The target was a Cercopithecinae sequence, possibly a single domain, of SH3 domain and tetratricopeptide repeat-containing protein 1-like. Its binding site was a largely helical surface of nonpolar, polar and charged side chains, and the starting design was a 64-residue minibinder. All structures and binding outcomes described here came from computation, not from experiment.

Target sequence: MRALVLTPVSDSSDSRAYKSSLDYTKRSLEIFIDLQRKEKEAHAWLQAGRIYYILRQSELVDLYIQVAQNVDLYTGNPNLGLELFEAAGDIFFNGAWEREEGMSFYRDQSLPLAMTMGNRKVELQLQLCNKLVALLATLEKPQEGLEFAYMALALSITLG

Starting binder sequence: MSRRELLDVLREAGTFKNRRQFIRKFFERAGIKPDDSFYREIEDFASLVYRRFKVQAKAAARRR

The two are predicted to dock like this:
Amino acid sequence: MRALVLTPVSDSSDSRAYKSSLDYTKRSLEIFIDLQRKEKEAHAWLQAGRIYYILRQSELVDLYIQVAQNVDLYTGNPNLGLELFEAAGDIFFNGAWEREEGMSFYRDQSLPLAMTMGNRKVELQLQLCNKLVALLATLEKPQEGLEFAYMALALSITLG
Amino acid sequence: MSRRELLDVLREAGTFKNRRQFIRKFFERAGIKPDDSFYREIEDFASLVYRRFKVQAKAAARRR
Repeated sequence: MRALVLTPVSDSSDSRAYKSSLDYTKRSLEIFIDLQRKEKEAHAWLQAGRIYYILRQSELVDLYIQVAQNVDLYTGNPNLGLELFEAAGDIFFNGAWEREEGMSFYRDQSLPLAMTMGNRKVELQLQLCNKLVALLATLEKPQEGLEFAYMALALSITLG
Repeated sequence: MSRRELLDVLREAGTFKNRRQFIRKFFERAGIKPDDSFYREIEDFASLVYRRFKVQAKAAARRR
């Protein structure tokens, strides 16, 4: 979808609001870093990435999300990792551009991690499979979605 | 910039003497051309990454 790359948001009132929110998020990051509040820090890195996505600044989106994932590695908390990978995918899933990145976060990171946690995360596994089916359909790749549709059926039987 | 290259730069943050040296190396690796708005946003990012490293290094030194 190269032809659908939109220009950055101009200096409208909406753009100023998002830039103010971004500044607040960056100041929160400094605080969470200083206090070593790693879970809050990871979420703040992700929130900045979300705001940059709204502002159409593609390179900065990826940079901030990758730091959020790096912070998670130092926690050793797989539940935080699941939250971050799902939330990263949701940025792109709910948006209008770069939707292929959402598929990568769900298929290659969030779902495999949830699967290693087995029956404790069956509801999350089902939710991710359903999101992958929907996302692959919008990417005009429904055949690739069949695998996840079959997984969703099996998981829903498990849930009863 | 690729995810692998970014992770390599983040791991290297501890090898730099100061924030300015780290930021300069980050721009070189990222291949980012200076312009007013994008340069500032990348500088903000690099400064936050360096801040994170400094705090972690201080905490590690105290555990020793």

Each step edited the binder and was compared with the template, the best design up to that point.

The first step changed methionine 1 to glutamate, glutamate 41 to isoleucine and leucine 48 to aspartate. Met1 had grazed target Leu63, Glu41 had bonded to target Lys26 and Tyr52, and Leu48 had rested on target Lys26, Leu29 and Trp45. Predicted binding was greatly reduced, and no reliable bound arrangement emerged. Losing a salt bridge and placing a charge on a nonpolar patch were both plausible causes.

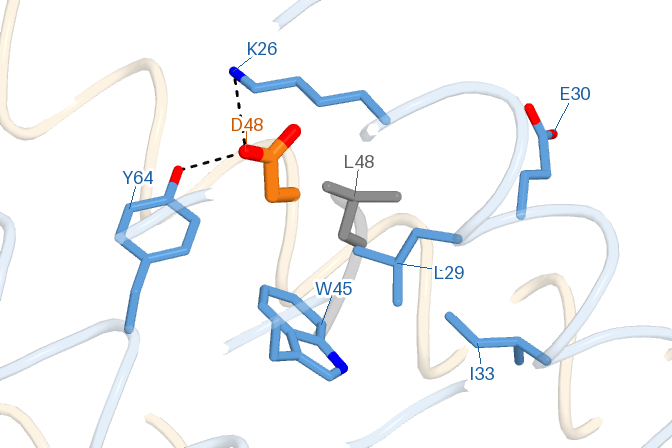
Leucine 48 to aspartate near target Lys26, Leu29 and Trp45, with the old side chain gray, the new one orange and target residues blue. Here and below, any dashes link polar atoms that lie close in one sampled model; a bond that most other predictions lack is treated as absent in the text.

The second step changed lysine 25 to glutamate, phenylalanine 38 to leucine and valine 55 to leucine. Lys25 had no stable partner, Phe38 had touched target Glu59, and Val55 had met target Ile33 and Gln36. Predicted binding was improved, and all three edits entered the template. Leu38 reached target Gln57, Glu59 and Leu60, Leu55 kept only Ile33, and Glu25 made no lasting contact. Binder Phe53 and Gln56 also gained target Asn70 and Tyr74, respectively. Broader packing may have helped, though no edit could be credited alone.

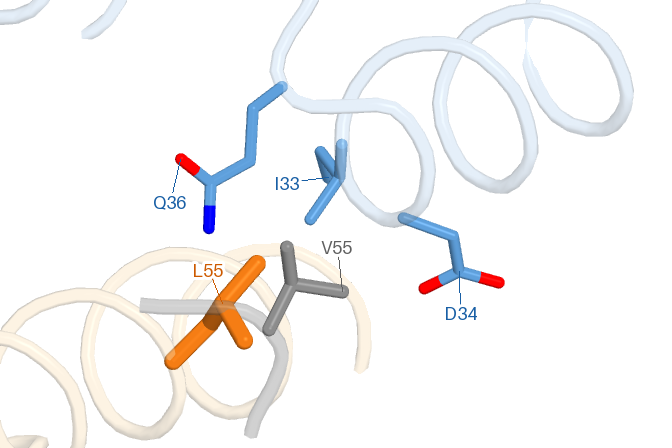
Valine 55 to leucine, with target Ile33, Asp34 and Gln36.

The third step changed leucine 38 to arginine, glutamate 41 to aspartate and phenylalanine 45 to isoleucine. Alongside the contacts of Leu38 and Glu41, Phe45 had lain against target Trp45, Leu63, Tyr64 and Val67. The combination was predicted to be harmful. Asp41 preserved its partners, but Arg38 traded its packing for a salt bridge to target Glu59, and Ile45 fell short of Val67. Lost nonpolar contact probably outweighed the new charge pair.

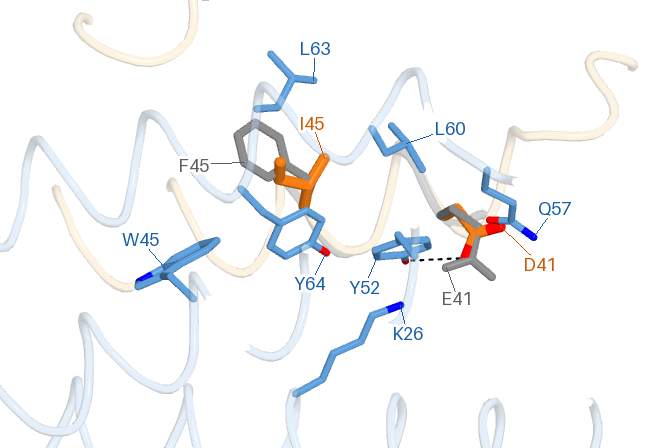
Glutamate 41 to aspartate and phenylalanine 45 to isoleucine, with target Lys26, Trp45, Tyr52 and Leu63.

In the fourth step, glutamine 56 to leucine replaced a residue lying against target Tyr74. Predicted binding was reduced. Leu56 touched the same ring, so the contacts did not explain the loss.

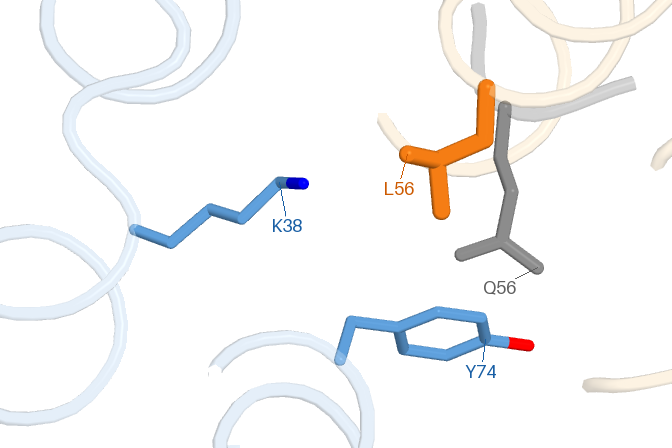
Glutamine 56 to leucine, with target Lys38 and Tyr74.

The fifth step combined phenylalanine 26 to lysine, glutamate 41 to aspartate and leucine 48 to histidine. Phe26 had covered target Leu63, Glu41 had paired with target Lys26, and Leu48 had occupied the target's Leu29 and Trp45 patch. These edits were predicted to be very harmful. Asp41 and His48 retained the old contacts, and His48 added a hydrogen bond to target Glu30. The new lysine, however, left Leu63, and the binder's first helix lost target Gln66 and Val67. Polar groups probably suited these nonpolar positions poorly.

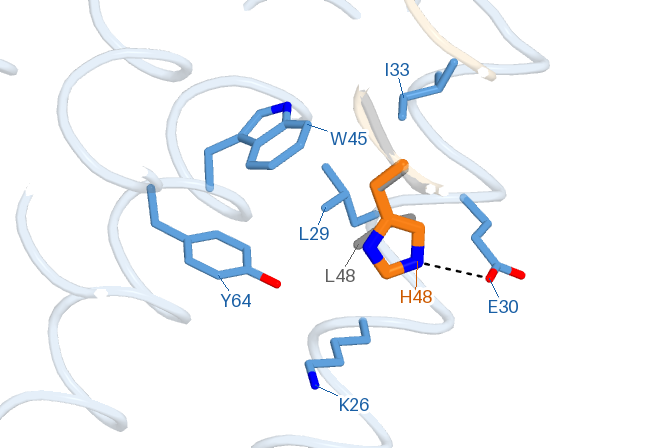
Leucine 48 to histidine, with target Leu29, Glu30 and Trp45.

The sixth step changed arginine 3 to asparagine, valine 49 to tryptophan and leucine 55 to histidine. Arg3 had rested on target Gln66, Val49 had brushed target Trp45 and Val67, and Leu55 had met target Ile33. Predicted binding was essentially unchanged, and the template was kept. Trp49 packed against target Trp45, Val67 and Tyr74, while Asn3 and His55 made only glancing contact, so gains and losses may have cancelled.

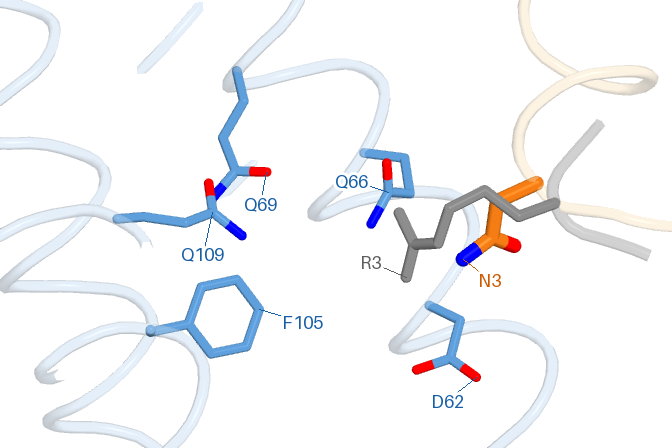
Arginine 3 to asparagine, with target Asp62, Gln66 and Gln69.

The seventh step changed leucine 6 to alanine, arginine 51 to glutamate and glutamine 56 to methionine. On the target, Leu6 had touched Leu63 and Gln66, Arg51 had lain along Glu30 and Ile33 while pairing with Asp34, and Gln56 had met Tyr74. Predicted binding was sharply reduced. Met56 kept its partner, but Ala6 and Glu51 scarcely reached the target. Lost packing and repulsion from the target's two acidic residues were likely contributors.

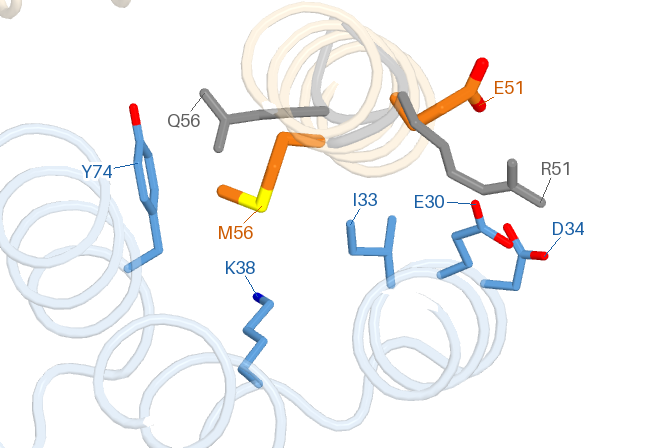
Arginine 51 to glutamate and glutamine 56 to methionine, with target Glu30, Ile33, Asp34 and Tyr74.

The eighth step, glutamate 41 to tyrosine, replaced the partner of target Lys26, Tyr52 and Leu60. The edit was predicted to be harmful. The ring packed more widely and hydrogen-bonded to the backbone of target Gln57 and Leu60, but the salt bridge to Lys26 and the hydrogen bond to Tyr52 disappeared. The position apparently needed an acid more than it needed bulk.

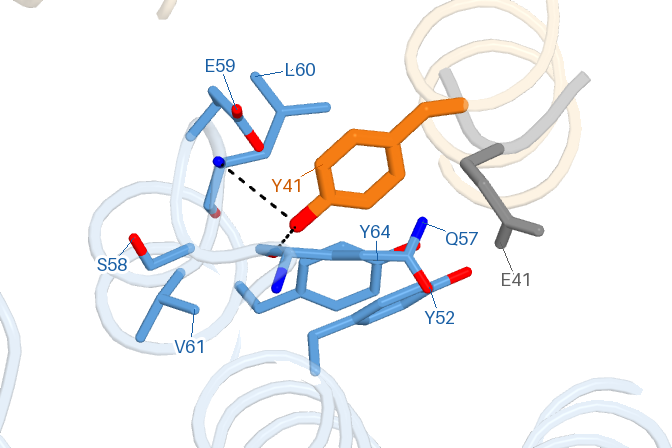
Glutamate 41 to tyrosine, with target Tyr52, Gln57, Glu59 and Leu60.

The ninth step made the edit glutamate 41 to aspartate alone, at that same contact with target Lys26, Tyr52 and Leu60. It was predicted to be harmless, though it was not adopted. The shorter acid kept every interaction, suggesting that the other edits had caused the losses in the third and fifth steps.

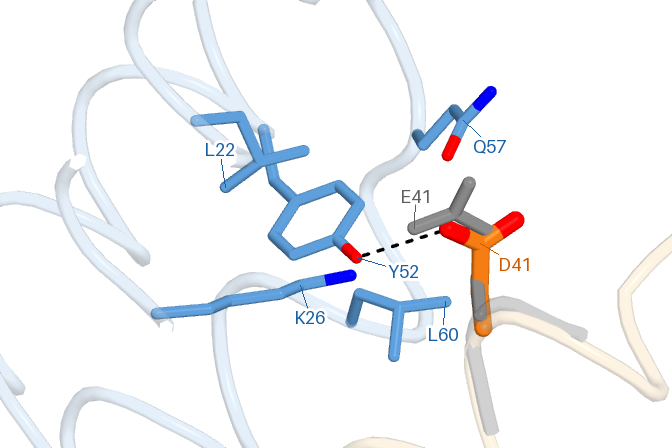
Glutamate 41 to aspartate, with target Lys26, Tyr52 and Leu60.

In the tenth step, leucine 10 to tyrosine altered a contact with target Val67. Predicted binding was reduced. Tyr10 left Val67 and only skimmed target Gln66 and Asn70, while binder Arg3 and Leu6 lost Gln66. The hydroxyl-bearing ring may have fitted poorly and shifted the first helix.

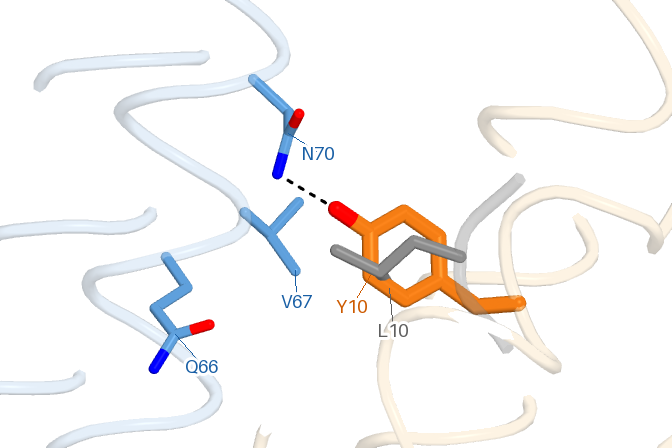
Leucine 10 to tyrosine, with target Gln66, Val67 and Asn70.

The eleventh step changed leucine 10 to phenylalanine, leucine 38 to aspartate and arginine 51 to tyrosine. The old residues had touched target Val67, the Gln57 to Leu60 stretch, and the Glu30 to Asp34 stretch, respectively. With predicted binding about unchanged, the template stood. Phe10 held Val67 and added target Asn70, Asp38 hydrogen-bonded to Gln57 despite nearing the like-charged Glu59, and Tyr51 packed on Ile33 and hydrogen-bonded to Asp34. Each seemed to preserve enough of its predecessor's role.

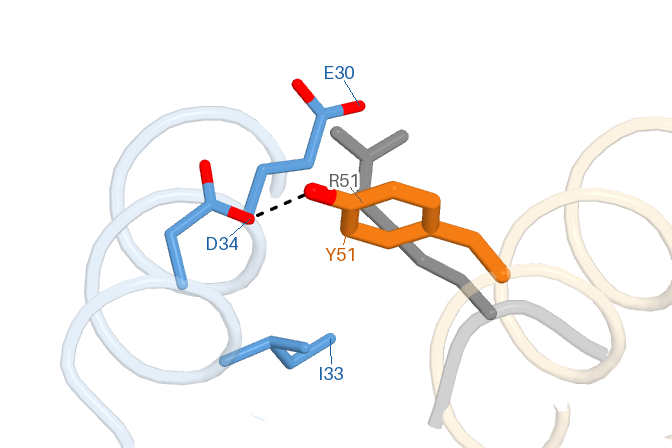
Arginine 51 to tyrosine, with target Glu30, Ile33 and Asp34.

The twelfth step combined arginine 3 to lysine, glutamate 41 to aspartate and phenylalanine 45 to leucine. Arg3 had met target Gln66, Glu41 had bonded to target Lys26 and Tyr52, and Phe45 had spanned target Trp45 to Val67. The set was predicted to be harmful. Lys3 formed a salt bridge with target Asp62 and Asp41 kept its bonds, but Leu45 and binder Leu10 both lost Val67. The smaller side chain at position 45 was again a suspect.

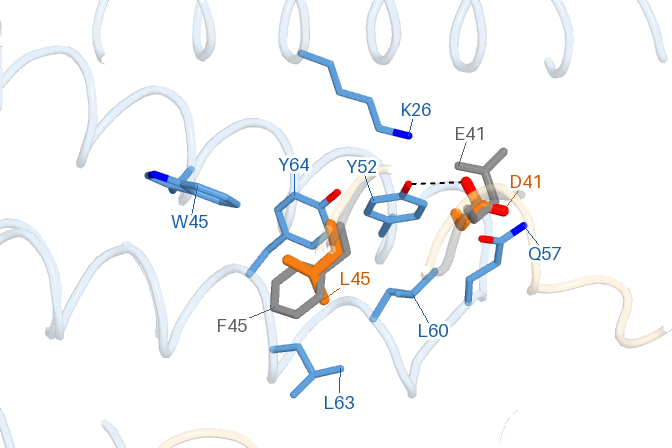
Glutamate 41 to aspartate and phenylalanine 45 to leucine, with target Lys26, Trp45, Tyr52 and Tyr64.

The thirteenth step, valine 49 to leucine, enlarged a residue that had only grazed target Trp45 and Val67. Predicted binding was reduced. Leu49 settled on Val67, but binder Leu10 lost that residue and binder Arg52 lost its packing on target Glu41. Size alone was an unlikely cause, since tryptophan had been tolerated here alongside other edits.

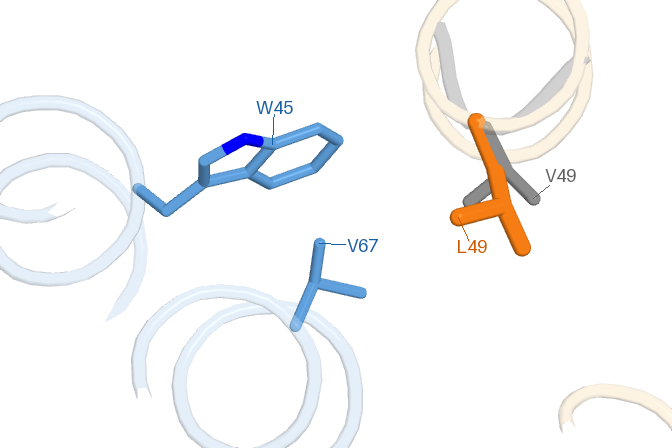
Valine 49 to leucine, with target Trp45 and Val67.

The fourteenth step changed arginine 3 to tyrosine at the contact with target Gln66. This was predicted to be harmful. Tyr3 kept Gln66 and hydrogen-bonded to target Asn70, but binder Leu6 lost Gln66 and Leu10 lost target Val67. The new bond probably came at the cost of the helix's fit.

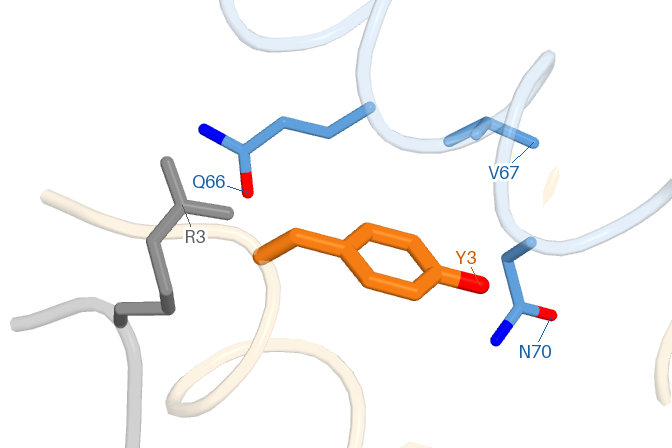
Arginine 3 to tyrosine, with target Gln66, Val67 and Asn70 and the old binder overlaid on the new pose.

In the fifteenth step, isoleucine 42 to tyrosine replaced a residue resting on target Leu60. The edit was predicted to be helpful and joined the template. Tyr42 covered both Leu60 and target Leu63, and this wider nonpolar contact apparently outweighed the loss of the Phe53 and Gln56 contacts gained earlier.

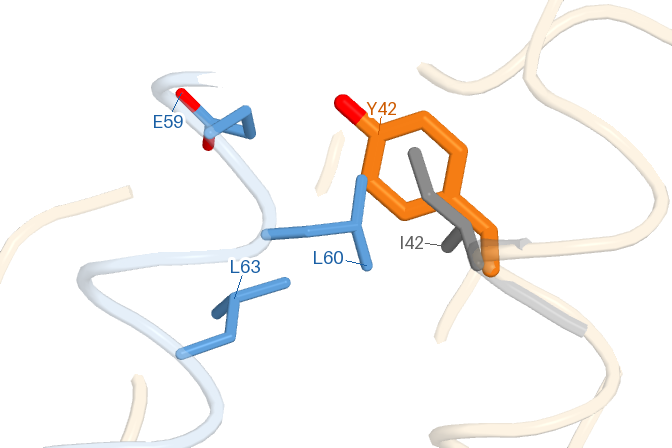
Isoleucine 42 to tyrosine, with target Glu59, Leu60 and Leu63.

The sixteenth step changed leucine 7 to aspartate, glutamate 43 to methionine and phenylalanine 45 to leucine. Leu7 had brushed target Asn70, Glu43 had no stable partner, and Phe45 had reached from target Trp45 to Val67. Predicted binding was reduced. Asp7 and Met43 made little or no contact, and Leu45 again missed Val67, a likely but not isolated cause.

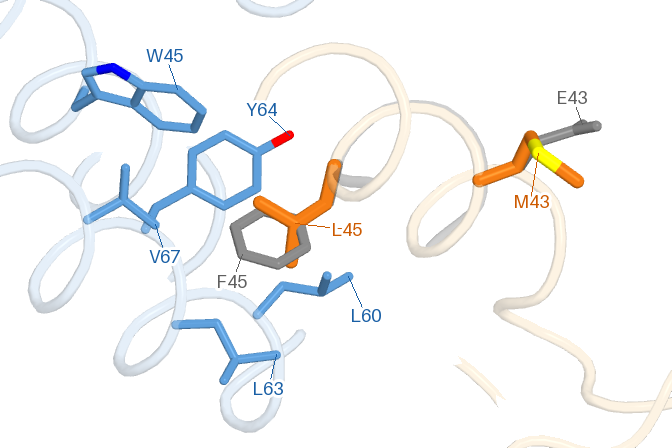
Phenylalanine 45 to leucine and glutamate 43 to methionine, with target Trp45, Leu63, Tyr64 and Val67.

The best design was therefore that of the fifteenth step, carrying Glu25, Leu38, Tyr42 and Leu55. Its interface was modelled with confidence, and its predicted binding was greatly improved over the start.

Final binder sequence: MSRRELLDVLREAGTFKNRRQFIREFFERAGIKPDDSLYREYEDFASLVYRRFKLQAKAAARRR

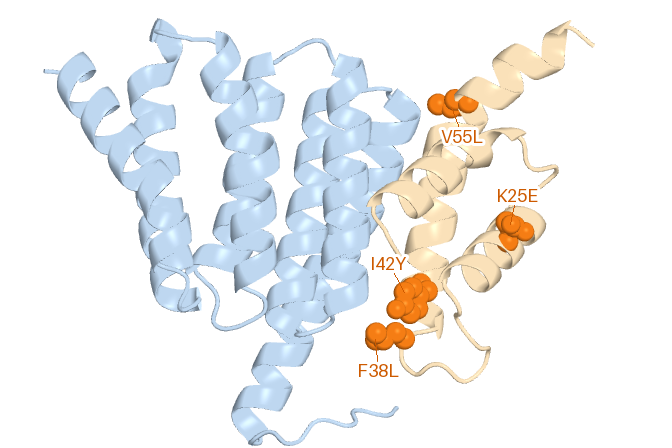
The final complex, with the target pale blue, the binder pale orange and the side chains that differ from the start as orange spheres.

Overall, the predictions favored a nonpolar center flanked by matched polar groups. The center comprised binder Phe45 across target Trp45, Leu63, Tyr64 and Val67, Tyr42 over target Leu60 and Leu63, and Leu48 on target Leu29 and Trp45. Binder Leu6, Leu38, and leucine or phenylalanine at position 10 extended this packing. On the flanks, the predictions favored either acid at binder position 41 for target Lys26 and Tyr52, and arginine or tyrosine at position 51 for target Asp34. Binder Asp44 and Arg52, never varied, paired with target Lys26 and Glu41.

The predictions disfavored losing the acid at position 41, tyrosine at 3 or 10, and leucine at 49 or 56. On the weaker evidence of combined edits, they also disfavored smaller residues at 6 or 45, polar residues at 26 or 48, and an acid at 51. New hydrogen bonds or salt bridges brought no predicted benefit when they displaced existing contacts.